# Design review: a minibinder against the autoproteolytic subunit of DNA polymerase V

The target is the translesion error-prone DNA polymerase V autoproteolytic subunit from Hymenobacter.

Target sequence: MTSITPFSVAVDWAGFTLPLFACPVPAGFPSPADDFPDAPLNLYELLFAHPASTFLARVSGDSMVGVGIRSGDIVAVDRSLQAGEGSIVVALIEDEQTLKCLRYRNGRPWLDAANERYAPIAVAEGGLHLWGVVTHVIHSFQGAKPKTSPAVRKPVARRP

Starting binder: ESELERLQRLAKENGKRMPFLNKDGEVIARGYAFRDEKGTLWYLMRPLHASDDVYIYIRVLHQ

Predicted starting complex, target first:
């Protein structure tokens, strides 16, 4: 089972902070549907295309590893979007906000985990209660040290 | 090949270098925009003032 926990404050990663917006973002900013933008990318506008309906949440659990979502990741969730085939969604399951993949089989909706250890859940008639569509997954990795010679990197030997 | 190594390779081979801005227009990270083999859009960011061990990847799932 993979659940989410919404943030009420800015998210921190080892000296990098993703502050949550309180202000609306002006309409008309370029869509990411084109090729790569030519201008610098505003991170808040990327994540909050619909600020009033979008929130960030931390992922807990391993049922979504098959689509590359792991415990500790952050997701951006937009409550205003309509989910479709293949959408990663937040559904309320056993009173928890839970990540699932929406699939249709013979025209009928199912909520799948992205992990074969977890059985798909058939959606009862009129019972599909989605809390939103995941629009972005934010992964934080502790990277490898540079592969250049030690002479390039000596000054930081004491710091974690 | 680890997932991080693969994403770093794809960013270098296929990506466009770009700065990333906060809400006030200040540059807070540099990195790449790139697509993986399935056409999924990714952004790799290296924060300017974090330790050099931190990499942030954003995968775009909306479509």
């Amino acid at each position: 089972m993979t659940s989410i926990t919404p943030f009420s404050v800015a998210v921190d990663w080892a000296g990098f902070t993703l502050p949550l917006f309180a202000c609306p973002v002006p309409a008309g900013f370029p869509s990411p549907a084109d090729d790569f933008p030519d201008a610098p990318l505003n991170l808040y506008e990327l994540l909050f295309a619909h600020p009033a309906s979008t929130f960030l949440a931390r992922v807990s659990g391993d049922s979504m590893v098959g689509v590359g979502i792991r415990s500790g990741d952050i997701v951006a969730v937009d409550r205003s979007l309509q989910a479709g085939e293949g959408s990663i969604v937040v559904a309320l399951i056993e009173d928890e906000q839970t990540l699932k993949c929406l699939r249709y089989r013979n025209g009928r909706p199912w909520l799948d985990a992205a992990n074969e250890r977890y059985a798909p859940i058939a959606v009862a008639e009129g019972g599909l209660h989605l809390w939103g569509v995941v629009t972005h997954v934010i992964h934080s990795f502790q990277g490898a040290k540079p592969k250049t010679s030690p002479a390039v990197r000596k000054p930081v030997a004491r710091r974690p | 090949e680890s997932e991080l190594e693969r994403l770093q390779r794809l960013a270098k081979e296929n990506g466009k270098r770009m700065p990333f801005l906060n809400k006030d227009g200040e540059v807070i990270a540099r990195g790449y925009a790139f697509r993986d083999e399935k056409g999924t859009l990714w952004y790799l960011m290296r924060p300017l003032h974090a330790s050099d061990d931190v990499y942030i990847y954003i995968r775009v799932l909306h479509q």

Every structure and binding outcome described here is a computational prediction, not a measurement.

## D53E

The D53E substitution is predicted to be neutral for affinity relative to the starting binder, which is the reference until a design improves on it. In a binder loop, D53 makes a backbone hydrogen bond with target G143. The longer glutamate rests against target K145 instead, and binder Y55 also loses contact with G143. The gain and losses may offset each other, and D53 stays.

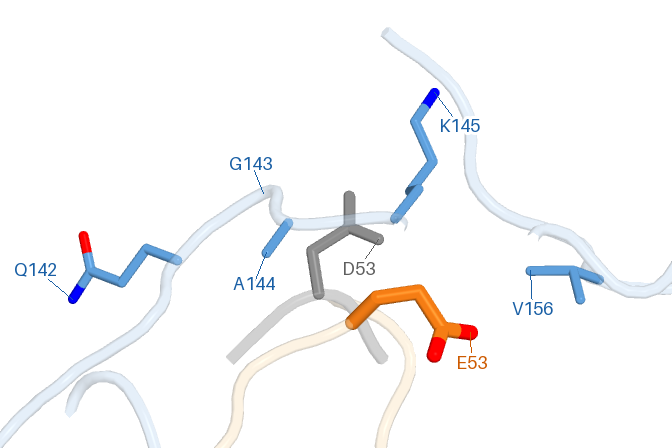
D53E near target Q142, G143, A144 and K145, with the old side chain in gray, the new one in orange and target residues in blue. The close-ups each come from a single predicted structure, whose polar contacts are dashed; the text follows the consensus of the predictions, so the two can differ.

## I58L

I58L makes predicted binding no different. This position on binder strand 5 faces a largely hydrophobic patch of target L46, L47, H136 and I138. Leucine reaches the same residues despite a shift in pose, suggesting that either aliphatic shape fits. The reference keeps isoleucine.

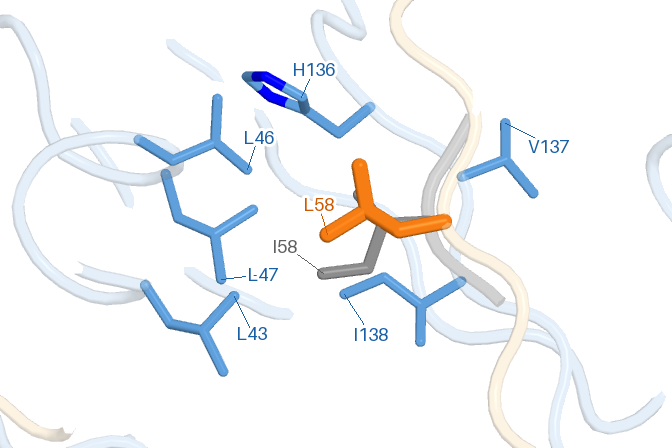
I58L with target L43, L46, L47, H136 and I138.

## K23F

K23F renders the binder neither more nor less potent in the prediction. Both lysine and phenylalanine at this loop position lie against target Y44. An aromatic ring apparently offers no advantage over the hydrocarbon stretch of lysine, and the change is not kept.

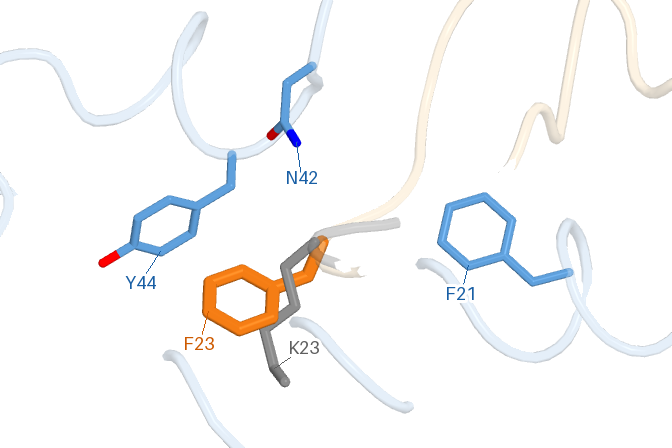
K23F beside target F21, N42 and Y44.

## L21W

If L21W is made, binding is predicted to be poorer. L21, on binder strand 1, touches target P40 and L41 and forms backbone hydrogen bonds with target L41 and L43. Tryptophan finds no consistent contact. The binder moves, and its N22, K23 and H62 let go of target N42, Y44 and L81, respectively. The indole is probably too bulky to let the backbones pair, and L21 stays.

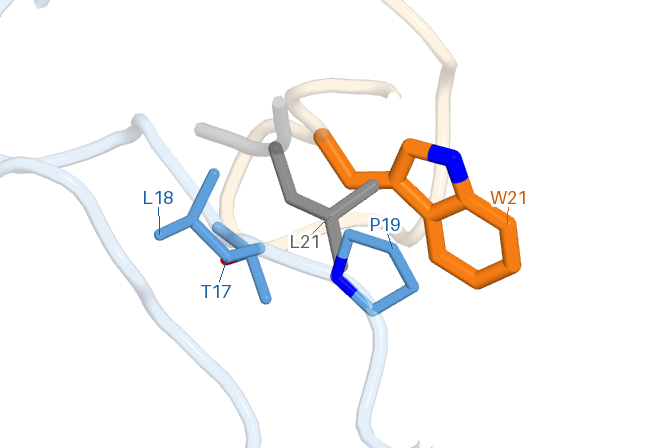
L21W with target T17, L18 and P19, showing the old binder laid onto the new pose.

## I58W

I58W, when placed in the reference, shifts predicted binding very unfavorably. Tryptophan retains the contacts with target L46, L47, H136 and I138 and adds target L43. Elsewhere, binder F20 gains target L43 and binder A50 gains target A14, while binder Y55 loses target G143. These contacts do not explain so large a loss, although a big ring may crowd a site suited to isoleucine or leucine. The change is dropped.

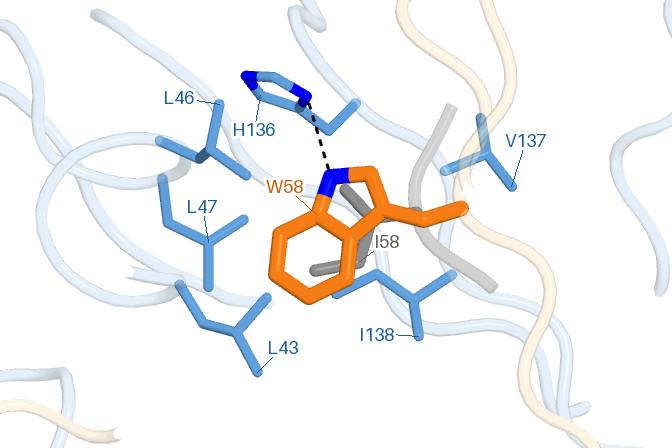
I58W among target L43, L46, L47, H136 and I138.

## R59Y

In a word, the prediction for R59Y is worse. R59, on binder strand 5, hydrogen bonds to the backbone of target V67 and G68 and pairs its own backbone with target V137. Tyrosine preserves these bonds and also leans on V137, but the pose moves and binder M18 loses target P37. The local contacts show no clear cause; the flexible, charged arginine may simply suit this target loop better. R59 stays.

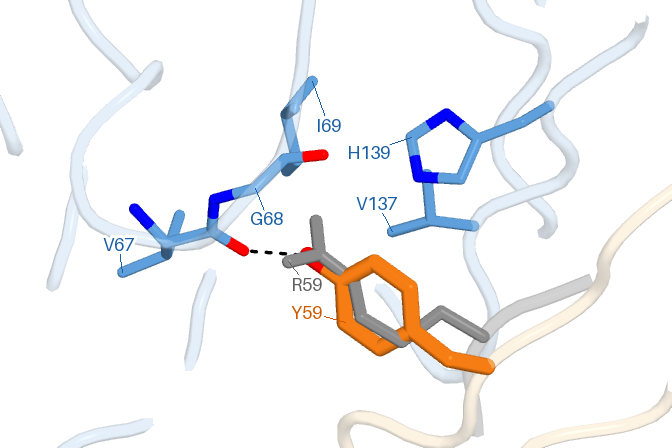
R59Y beside target V67, G68, I69 and V137.

## Y43H

The Y43H substitution reduces predicted affinity. Y43, on binder strand 4, meets target L41 and L46. Histidine still reaches both, but binder M18 loses target P37 and binder L21 no longer nestles against target L41. A smaller, more polar ring probably supports this hydrophobic cluster less well, and tyrosine is retained.

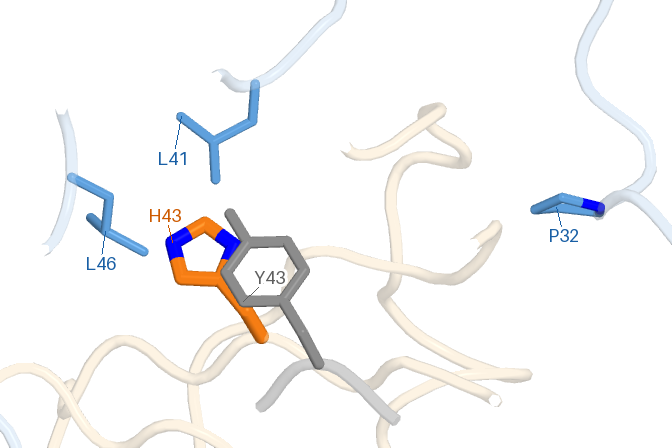
Y43H with target P32, L41 and L46.

## Y55E

Y55E makes predicted binding stronger, and this design becomes the reference. On binder strand 5, Y55 pairs its backbone with target F141 and rests against target G143. Glutamate keeps the backbone bond but gives up the G143 contact, and binder L21 loses its packing against target L41. No new contact accounts for the gain. One possibility is longer-range attraction to the basic target tail that includes K145, though no salt bridge appears.

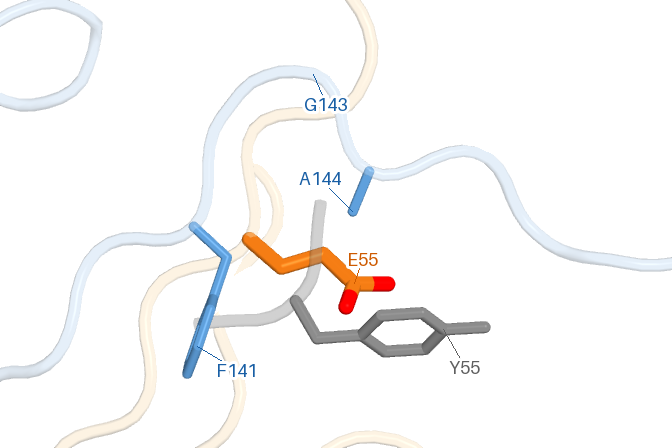
Y55E beside target F141, G143 and A144.

## I56R

I56R is predicted to render the binder neither more nor less potent. In the reference, which now carries Y55E, this strand 5 isoleucine touches target F16. Arginine lies along target I138 and S140 instead, so its long side chain may be exchanging one modest contact for another. I56 stays.

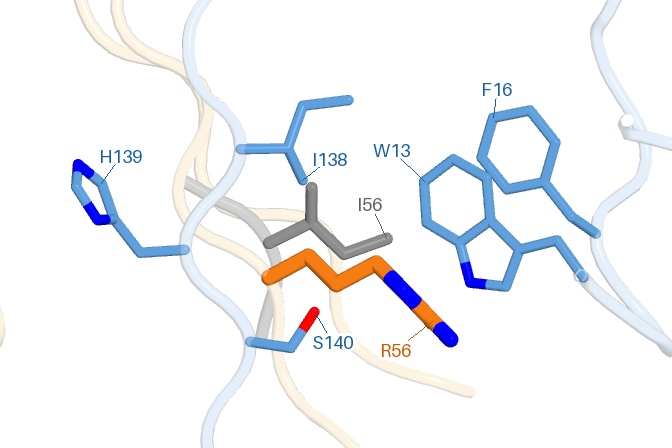
I56R with target W13, F16, I138 and S140.

## P47V

If P47V is made, binding is expected to be poorer. P47, on binder strand 4, has no persistent target contact in the current reference. Valine reaches target L18, and in the altered pose binder L21 and V54 gain target N42 and Q142, respectively. The added contacts do not explain the loss. Proline may matter for holding the binder's own backbone in shape, and it is kept.

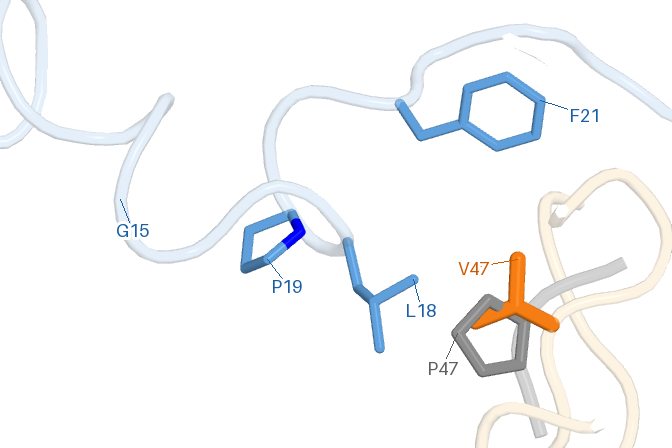
P47V near target G15, L18, P19 and F21.

## Y57L

Y57L, when placed in the reference, shifts predicted binding favorably. Tyrosine on binder strand 5 lies against target H139 and F141, whereas leucine keeps only the backbone hydrogen bond with H139. The binder settles differently: its Q8, L44 and E55 now meet target F141, while its W42 leaves H139. The smaller hydrophobic side chain seems to let these neighbors close around F141. The reference now carries Y55E/Y57L.

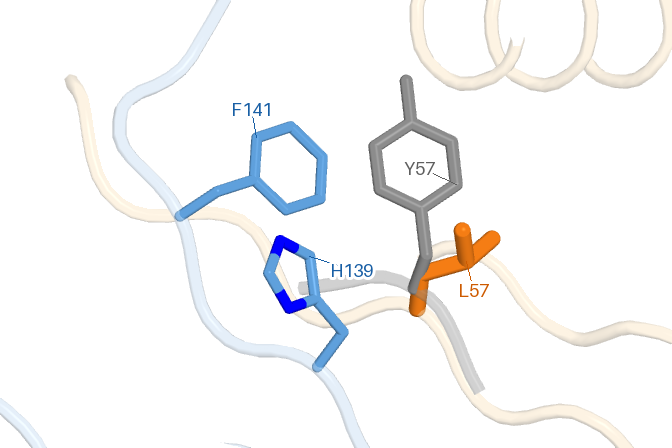
Y57L beside target H139 and F141.

## L57N

Summed up briefly, the prediction for L57N is far worse. Asparagine keeps the backbone bond and touches target H139 and F141, as tyrosine does. The pose shifts, binder W42 returns to H139, and binder Q8, L44 and E55 all lose F141. Since asparagine is about the size of leucine, being smaller than tyrosine is evidently not enough. Leucine's nonpolar character and better fit to a strand probably count too, and it stays.

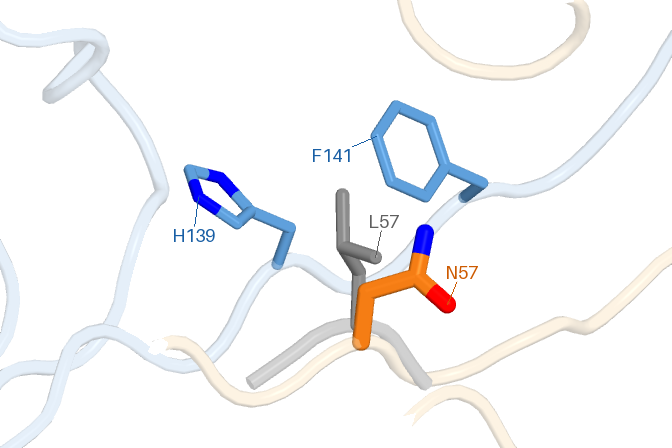
L57N beside target H139 and F141.

## R59S

The R59S substitution reduces computed affinity. Serine maintains backbone pairing with target V137 but loses arginine's hydrogen bond to the backbone of target V67. As the binder moves, its Q8 and L44 leave target F141 and its L61 leaves target V134. Gains elsewhere, including a salt bridge from binder K16 to target D38, do not compensate. Together with R59Y, this suggests that arginine's combination of reach and charge matters, and it is retained.

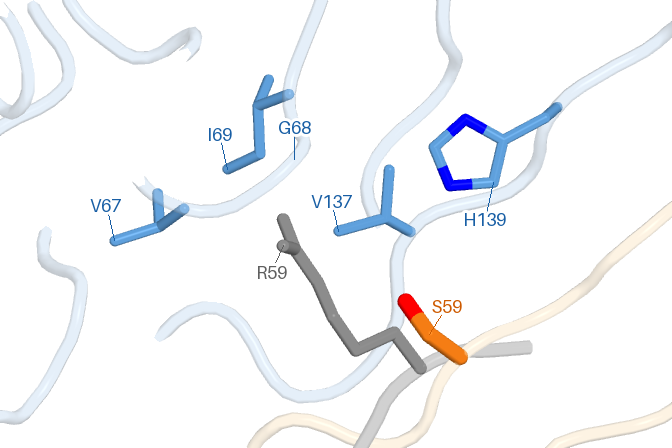
R59S with target V67, G68, I69 and V137.

## V60L

V60L makes modelled binding weaker. At the end of binder strand 5, both side chains touch target H136. Further along the interface, binder L44 loses target F141 and binder L57 gains target H139. The contacts offer little explanation, but beta-branched valine may hold the strand in shape better than leucine does. V60 stays.

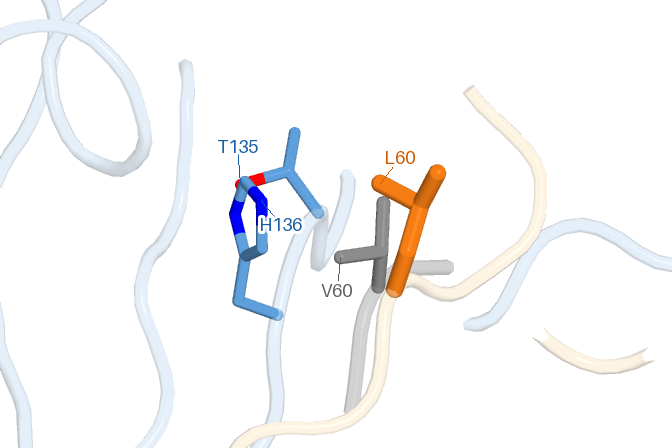
V60L next to target T135 and H136.

## R17P

R17P renders the binder less potent in the prediction. R17, on binder strand 1, only grazes target D35, F36 and P37, and proline makes no lasting contact. In the shifted pose, binder K16 and A33 reach target F36, and K16 forms a salt bridge with target D38. The cost may lie within the binder, since proline lacks an amide hydrogen and can disrupt a strand. The change is dropped.

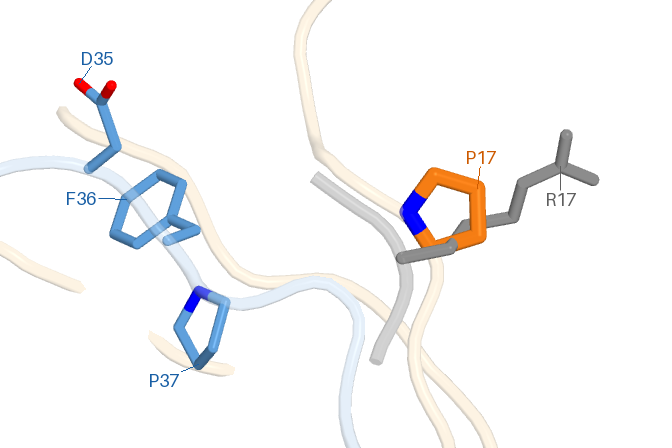
R17P near target D35, F36 and P37.

## M18I

If M18I is made, binding is expected to be comparable. Methionine on binder strand 1 spans target P37 and L41, while the shorter isoleucine reaches only L41. Binder M45, P47 and I56 pick up target L20, which may balance that loss. The reference keeps M18.

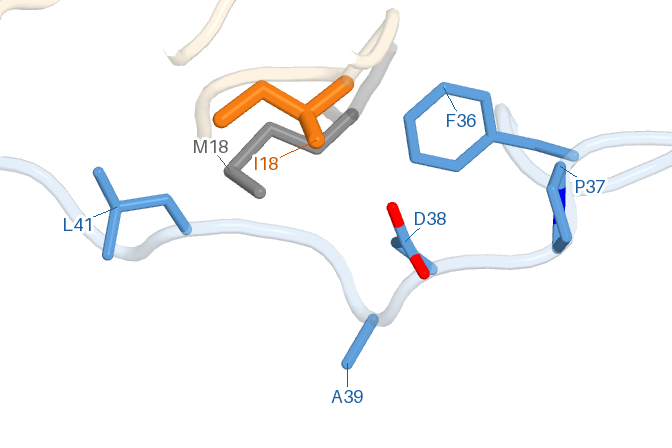
M18I with target F36, P37, A39 and L41.

## I58H

Placed in the reference, I58H shifts predicted binding sharply for the worse. Isoleucine at this stage touches target H136 and I138. Histidine keeps both, adds target L46 and L47, and hydrogen bonds to H136 as the pose moves. As with tryptophan, extra contacts accompany a much poorer result. A rigid ring probably fits this site badly, and burying a polar group may add to the cost. I58 stays.

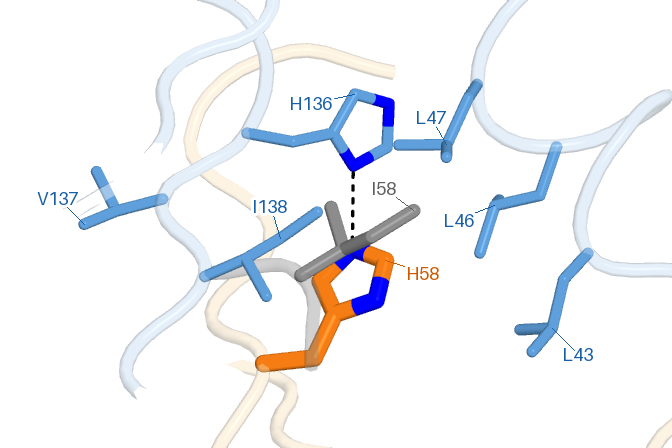
I58H among target L43, L46, L47, H136 and I138.

## The resulting binder and what the target wants

The best design is the starting binder with Y55E/Y57L. It is predicted to bind far better than the start, and its interface is modelled with confidence.

Final sequence: ESELERLQRLAKENGKRMPFLNKDGEVIARGYAFRDEKGTLWYLMRPLHASDDVEILIRVLHQ

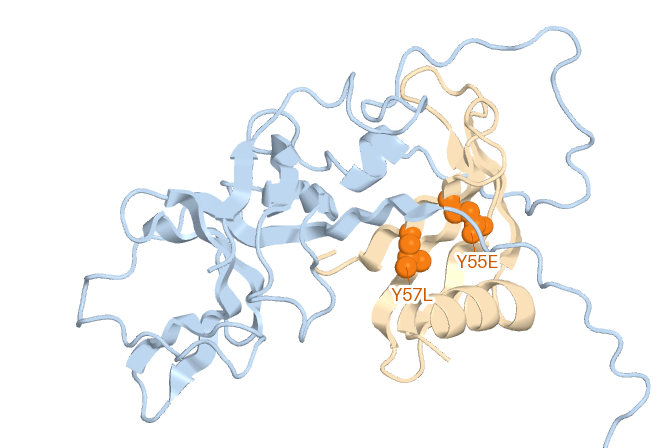
The whole final complex, with the target in pale blue, the binder in pale orange and the Y55E/Y57L side chains as orange spheres.

The predictions favor a binder that pairs backbones with the target in two places. Binder strand 5 and its flanking loops run along target T135 to G143, while binder P19 and L21 on strand 1 bond to the segment around target L41 and L43. Hydrophobic side chains surround these bonds: binder M18, F20, Y43 and M45 cover the patch of target L41, L43 and L46, and binder L61 sits among target I88, V134 and V137.

On binder strand 5, the predictions favor glutamate over tyrosine at 55, and leucine at 57, which appears to let neighboring side chains gather around target F141. They also favor isoleucine or leucine at 58, arginine at 59 to reach the target V67 loop, and valine at 60. Elsewhere in the binder, they support keeping L21, Y43 and P47. Positions 18, 23, 53 and 56 each tolerate the one alternative tried.

The largest predicted penalties come from tryptophan or histidine at binder position 58 and asparagine at 57, with tryptophan at 21 and proline at 17 also best avoided. Overall, the predictions favor side chains that fit the paired strands over those that merely touch more of the target.